# A minibinder against a Pseudomonadota transporter

The binder covers a surface of loops, strands and a short helix on a transporter from Pseudomonadota, where charged side chains lie among prolines, leucines and aromatic rings.

Target sequence: MRTRSVLPVLAVLAGAPASAQDTQDLAKQLANPVASLISVPFQLNHDSGYGPDDGNRTVLNFQPVIPIPLGDNWTVISRTIMPLIRQKDIAGRSGSQSGLGDMSQTFFFSPTAPGPGGIIWGVGQMFQLPTASDDLLGSGKWAIGPTAVVLKQTGGWSFGALANHLWSVAGDDDRPDTSATFLQPFVNYTTTSTWSFTVNSESSYDWKAEEWLVPINFAVAKVTHLGKQPVSFQVAARYWADAPENGPEGWGLRAGMTLLFPE

Starting binder, 83 residues: EDFEEEVIYELNGKEYRAKKDDEGYYILEADKYEIKYMFFNPPQPGFPGLYFLIVKDKETGEEKIKFAFTKEKLKEILEELTK

Co-folded model of the target and the binder:
């Protein structure tokens, strides 16, 4: 009767609680930048060693990822980055700045099913918006450009690369134009007990300044639950393999928490 | 080019040499001012670098902070300070 229809609905929800297998599947999906998984990362980066006054910079990134079905065969993945920045003495005795940085919005178009050989890929467009609250926290420019990602997942392994390029198209005429290439090769291993180990680079080349930024991240993450809410916790060491003379140097830290919203 | 040991400027019809010190500042001596500057490129994709300047008045010892987001703007500031 009425209680029987409510019971099957409740039993289905209760019958799909996080198990080690379900949690492992979430952890593997997190290694896929174009996965059909709603996720909300909060990522904190701390880097130091800037210039002669040993400046530091802390960035909290709010990065919701929302997949949107587009018919039966395609998924659009919306990836947003909203940075909140605090920095001190990053250019000599430049003092402290805190506030919003430049927001970015990316749309990937990805086949819903893997292609030949189990290859996963996406192509799309990235936008950077001049949302910074201080001239020293952002570019003053609207920028746009192509983005692409390709990866393979096999067993517990995930590996691939993401790349994009941004050109400024509008904004403050008193600021330099943006022309920057971003490259993110990555490798990840996810255990059956839902630990993930990642090595990646988040490298960029600024064509105007002719400078490389090459941070290497060594990360460990675990998918677990806060009550009924599935979450991933991550810590990473960040090593600056290359940076401008007055840029960051040595080791930095990353800490992150990602809220997961499985179907 | 921004990290060379010495950069030569022609400002107001005169030649000035900006020499890098041990701390990474380029130092340019003018009649009234001592100018120190450095290039900064924060680790943020799509954010171009900037020049940070410390301008010291030789008579009073007062220091002022200036920024230049381009090499062209840097040169304009240096021209103004070397008049």
């Amino acid at each position: 009767m009425r209680t029987r229809s409510v019971l099957p609905v409740l039993a289905v929800l209760a019958g799909a609680p996080a198990s080690a297998q379900d949690t492992q599947d979430l952890a593997k999906q997190l290694a896929n930048p174009v996965a059909s998984l709603i996720s909300v990362p909060f990522q904190l980066n701390h880097d130091s060693g800037y210039g002669p006054d040993d400046g530091n910079r802390t960035v909290l990134n709010f990065q919701p990822v929302i997949p949107i079905p587009l018919g039966d065969n395609w998924t659009v993945i919306s990836r947003t980055i909203m940075p909140l920045i605090r920095q001190k003495d990053i250019a000599g005795r430049s003092g402290s700045q805190s506030g919003l940085g430049d927001m970015s919005q990316t749309f990937f178009f990805s086949p819903t099913a893997p292609g030949p050989g189990g290859i996963i890929w996406g192509v799309g467009q990235m936008f950077q918006l001049p949302t910074a609250s201080d001239d020293l926290l952002g570019s003053g420019k609207w920028a746009i450009g192509p983005t692409a990602v390709v990866l393979k997942q096999t067993g517990g392994w995930s590996f691939g690369a993401l790349a994009n390029h941004l050109w400024s198209v509008a904004g403050d005429d008193d600021r330099p134009d943006t022309s920057a290439t971003f490259l993110q090769p990555f490798v990840n291993y996810t255990t059956t007990s839902t630990w993930s180990f990642t090595v990646n680079s988040e490298s960029s080349y600024d064509w105007k300044a002719e400078e490389w930024l090459v941070p290497i991240n060594f990360a460990v993450a675990k998918v677990t639950h806060l009550g009924k809410q599935p979450v991933s916790f991550q810590v990473a060491a960040r090593y600056w393999a290359d940076a401008p003379e007055n840029g960051p140097e040595g080791w930095g830290l990353r800490a992150g928490m990602t809220l997961l919203f499985p179907e | 080019e921004d990290f060379e040991e010495e950069v030569i400027y022609e400002l107001n019809g005169k030649e000035y040499r900006a020499k890098k010190d041990d701390e990474g500042y380029y130092i340019l001596e003018a009649d009234k001012y001592e100018i120190k500057y450095m290039f900064f490129n924060p680790p943020q994709p799509g954010f171009p670098g900037l020049y940070f300047l410390i301008v010291k008045d030789k008579e009073t010892g007062e220091e002022k902070i200036k920024f230049a987001f381009t090499k062209e703007k840097l040169k304009e500031i240096l021209e103004e300070l070397t008049k």

All structures and binding outcomes here are computational estimates, and none has been measured. Each trial is compared with the baseline, the best design so far.

## The binder's periphery

Q: Could F3Y weaken the interaction with the target?

A: Unlikely; predicted binding stays similar. In a binder loop, F3 rests against target E245, whereas tyrosine finds no lasting partner. The baseline stands.

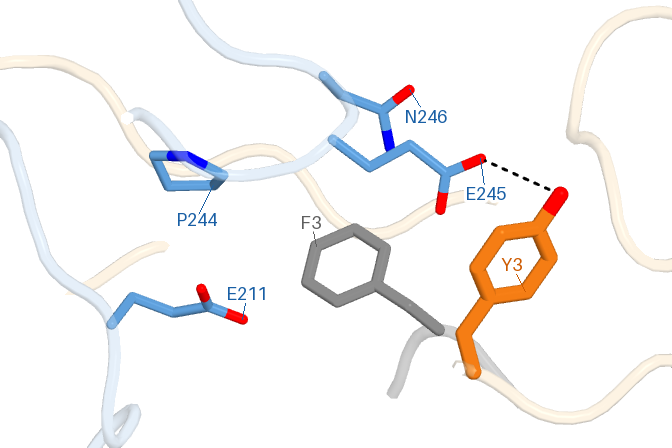
F3Y near target E211, P244, E245 and N246, with the old side chain gray, the new one orange and target residues blue. In every panel, a dashed line is a polar contact in that particular model; the text goes by what most predictions agree on, which may be fewer bonds.

Q: Does Y9F reduce the binder's affinity?

A: No, predicted affinity is about the same. Neither ring on binder strand 1 steadily touches the target, so the hydroxyl probably matters little to the interface. Y9 stays.

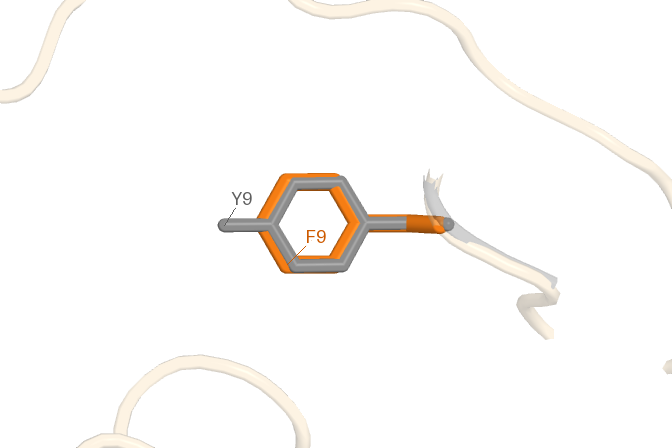
Y9F, with the old binder laid onto the new pose and no target residue close enough to draw.

Q: Can you tell whether E63Q damages the interface?

A: Binding is expected to hold. On binder strand 6, E63 forms a salt bridge with target R93, which neutral glutamine gives up. That charge pair appears dispensable, although E63 stays.

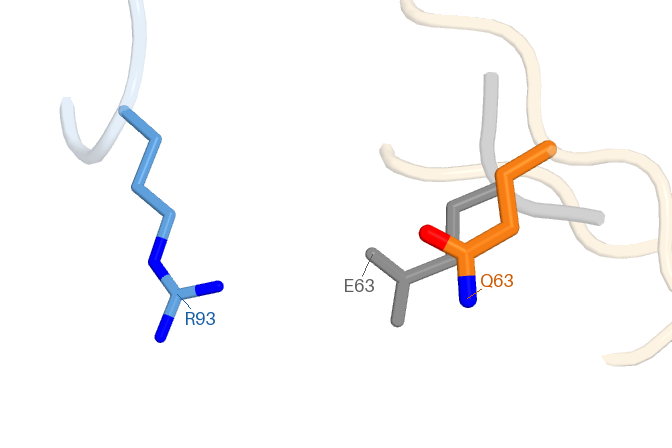
E63Q beside target R93.

Q: Is there any binding benefit from E23L?

A: Neither benefit nor harm is predicted. Glutamate and leucine in this binder loop both lie against target P52, so the more hydrophobic side chain finds nothing new. E23 stays.

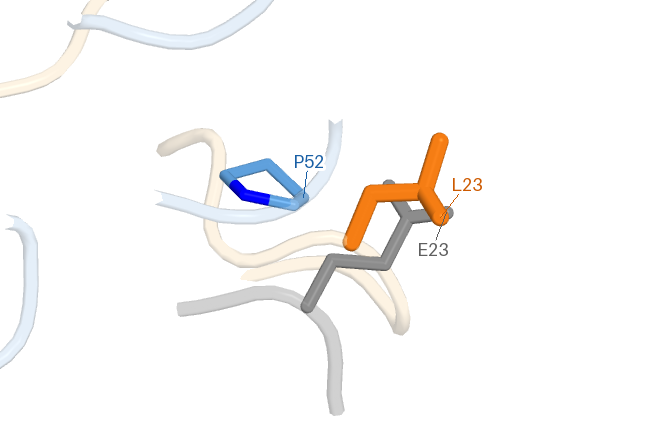
E23L beside target P52.

## The central loop and its surroundings

Q: Will the target be bound less tightly after N41H?

A: No, more tightly, according to the prediction. In the binder's central loop, N41 only grazes target D206, A209, E211, L213 and P244. Histidine settles against D206, L213 and P244. Its flat, polar ring plausibly suits this mixture of acidic and hydrophobic neighbours. N41H enters the baseline.

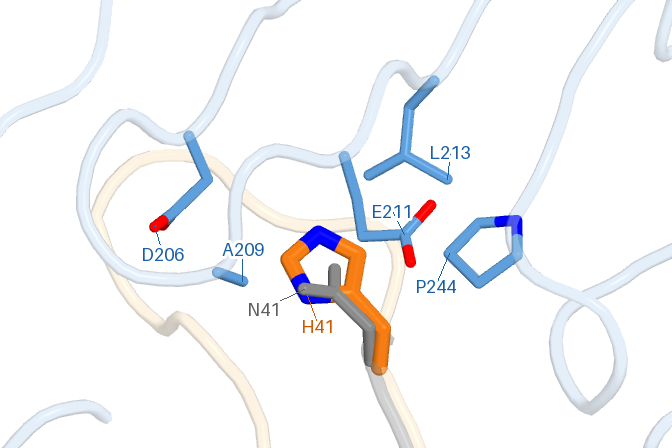
N41H among target D206, A209, E211, L213 and P244.

Q: With H41 in place, is F3Y enhancing, neutral or detrimental for affinity?

A: Neutral, as computed. This time tyrosine touches target E245 while phenylalanine has no stable partner, the reverse of the earlier trial. That contact seems to count for little, and F3 stays.

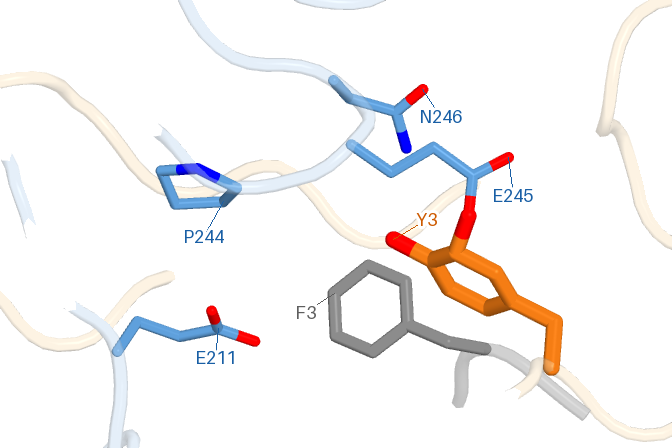
F3Y near target E211, P244, E245 and N246.

Q: Could P43A weaken the interaction?

A: Unlikely; it is expected to stay similar. Binder P43, in the central loop, meets target Y50, R57, L213, W240 and P248. The smaller alanine keeps the last three, while binder Q44 comes to lie against R57, perhaps compensating. The baseline keeps proline.

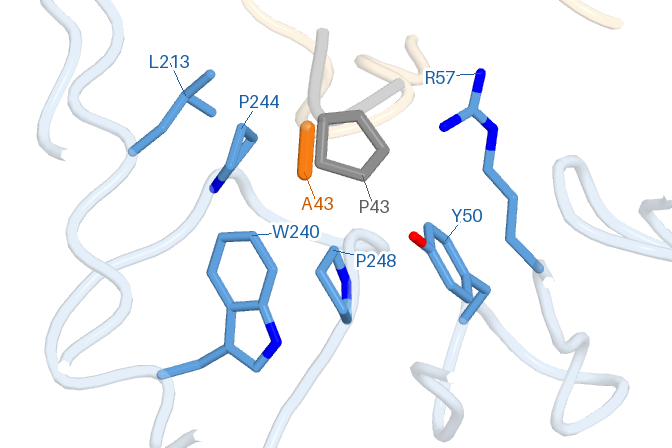
P43A among target Y50, R57, L213, W240, P244 and P248.

Q: Does F3Y+F52S reduce the binder's affinity?

A: No, it raises predicted affinity greatly. On binder strand 5, F52 lies against target A91 and S94. Serine stays against A91 and forms a hydrogen bond to its backbone. Elsewhere, binder F40, H41 and P48 gain contacts with target P52, E211 and K208 respectively, while binder P43 leaves target W240.

Position 3 has no steady contact before or after, and F3Y alone is neutral on this same baseline, so F52S is the likely cause. A small polar side chain may let the target loop sit more comfortably than a bulky ring does. Both substitutions carry forward.

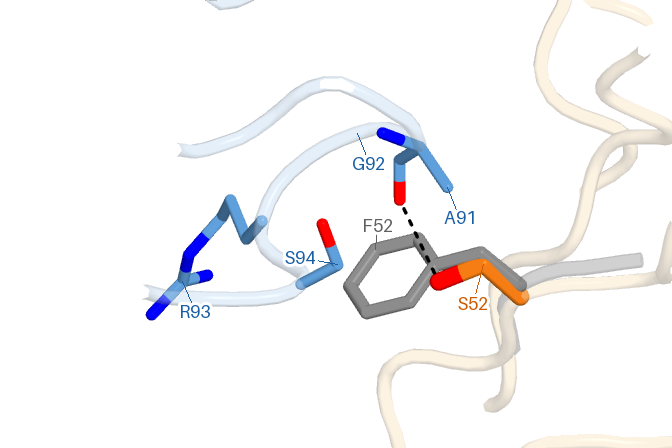
F52S beside target A91, G92, R93 and S94.

Q: Can you tell whether G46H damages the interface?

A: Yes, predicted binding suffers. The backbone of G46, in the binder's central loop, hydrogen-bonds to target T178. Histidine instead bonds with target Q128 and N164 and touches L166 and A180. Meanwhile binder F47 and L50 both lose target L136. Making room for a side chain probably shifts the loop, sacrificing hydrophobic contacts worth more than the new ones. G46 stays.

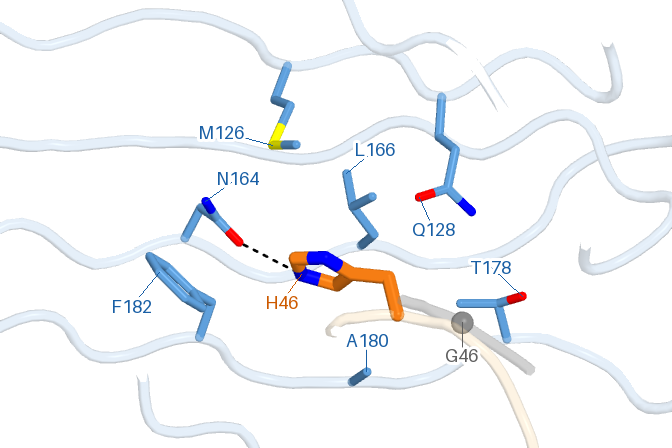
G46H among target Q128, N164, L166, T178 and A180.

Q: Is there any binding benefit from P43L?

A: No benefit and no harm are predicted. Binder P43 now touches target Y50, R57 and L213, with a backbone hydrogen bond to R57. Leucine turns to target I90 instead, and binder P42 picks up target D206 and A209. The exchange appears even, and the baseline stands.

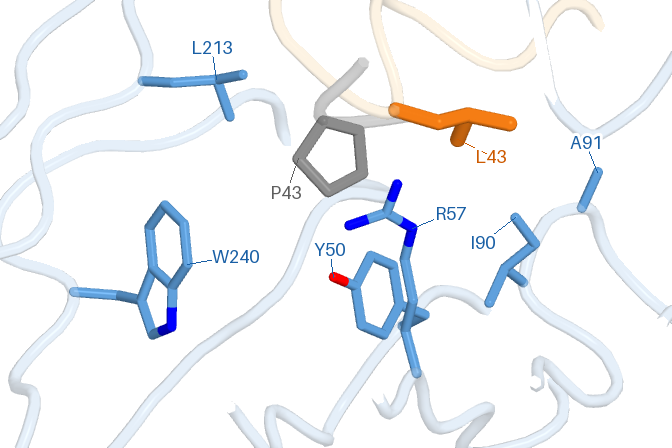
P43L among target Y50, R57, I90, A91, L213 and W240.

Q: Will the target be bound less tightly after P43A on the current baseline?

A: No, it is predicted to be bound more tightly. Alanine trades proline's partners for target W240 and P248. Binder H41 gains a hydrogen bond to target D206, and binder P45 meets target S204 and L213.

In the earlier P43A trial, proline already reaches W240 and P248. On this baseline neither proline nor leucine does, which may explain why fitting a methyl group against those rings helps only now. P43A joins the baseline.

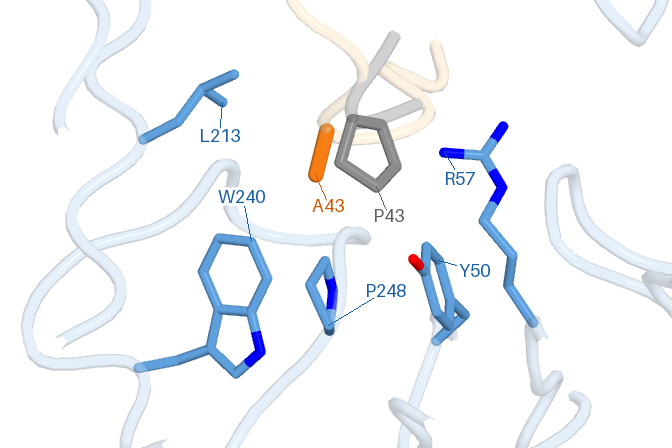
P43A among target Y50, R57, L213, W240 and P248.

## The target's short helix and nearby loops

Q: Is F69E enhancing, neutral or detrimental for affinity?

A: Strongly detrimental, as modelled. From a binder loop, F69 covers target D135, L136 and R175. Glutamate leaves the helix and lies along target D174, R175 and P176. Losing the ring against L136 and bringing negative charge near two aspartates could both contribute. F69 stays.

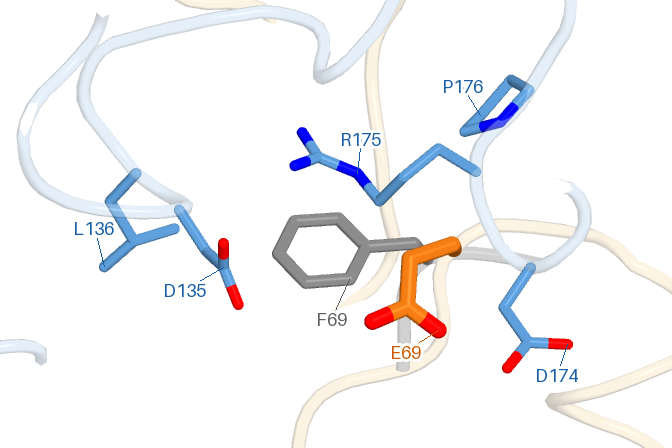
F69E near target D135, L136, D174, R175 and P176.

Q: Could T70I weaken the interaction?

A: Unlikely; computed binding remains similar. In the same binder loop, T70 touches target P176. Isoleucine also reaches target D174 and R175, and binder K73 gains a salt bridge to D174. Losses elsewhere, including binder A43 against target W240, may offset these additions. T70 stays.

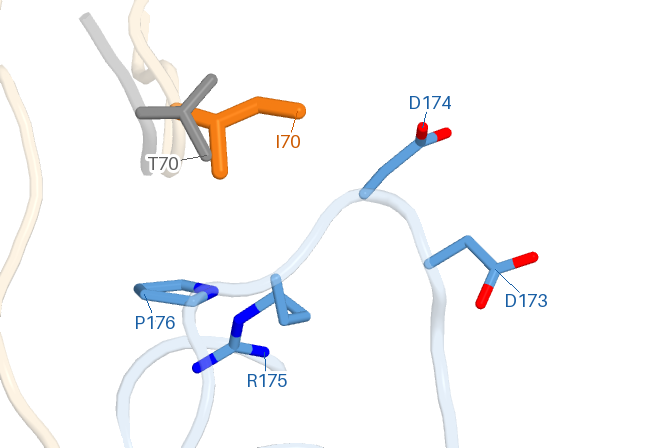
T70I beside target D173, D174, R175 and P176.

Q: Does S52H reduce the binder's affinity?

A: Yes, it reduces predicted affinity. Histidine keeps serine's hydrogen bond to the backbone of target A91 and also touches G92 and R93, so the contacts alone do not explain the decline. Since phenylalanine also fares worse than serine, bulk is a plausible cause. S52 stays.

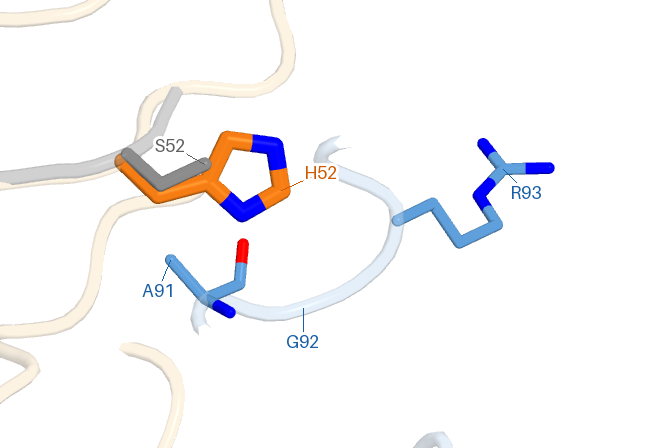
S52H beside target A91, G92 and R93.

Q: Can you tell whether T70S damages the interface?

A: Binding is predicted to hold. Lacking threonine's methyl group, serine loses touch with target P176, apparently a minor contact. The baseline is unchanged.

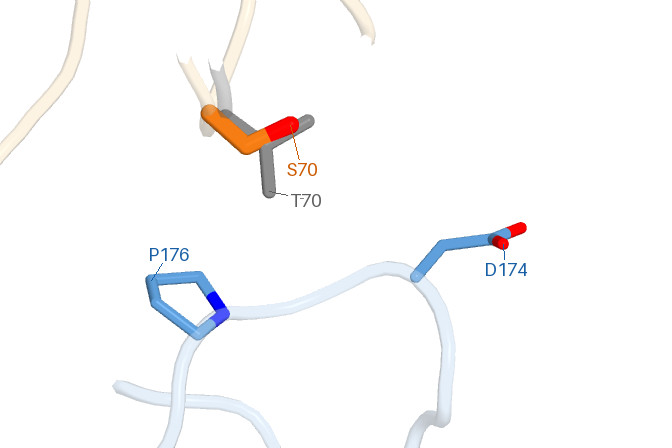
T70S near target D174 and P176.

## The whole interface

The best design carries F3Y+N41H+P43A+F52S. It is predicted to bind far better than the starting binder, and its interface is modelled with confidence.

Final sequence: EDYEEEVIYELNGKEYRAKKDDEGYYILEADKYEIKYMFFHPAQPGFPGLYSLIVKDKETGEEKIKFAFTKEKLKEILEELTK

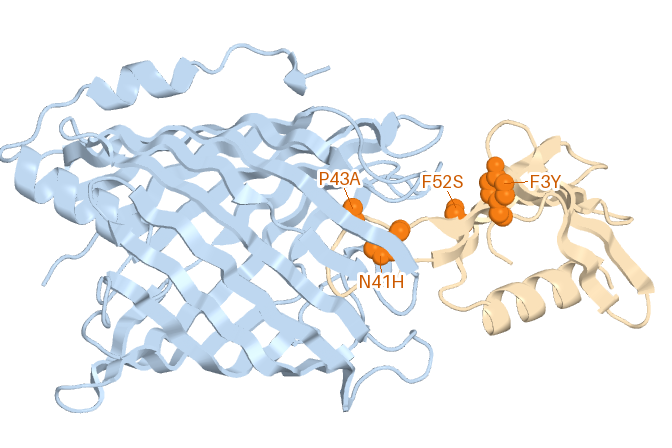
The final complex, with the target pale blue, the binder pale orange and side chains that differ from the start as orange spheres.

The predictions favor a closely fitted central loop on the binder: histidine at 41 against target D206, L213 and P244, glycine at 46 beside target T178, and alanine at 43 against target W240 and P248, though alanine helps only after F3Y+F52S. They also favor a small hydrogen-bonding side chain at binder position 52, facing the backbone of target A91, and a hydrophobic ring at 69 over target L136.

They disfavor rings at binder position 52, histidine at 46 and glutamate at 69, the last two of which cost contact with target L136. The single substitutions tried at binder positions 3, 9, 23, 63 and 70 make little predicted difference, even when they add contacts or remove a salt bridge.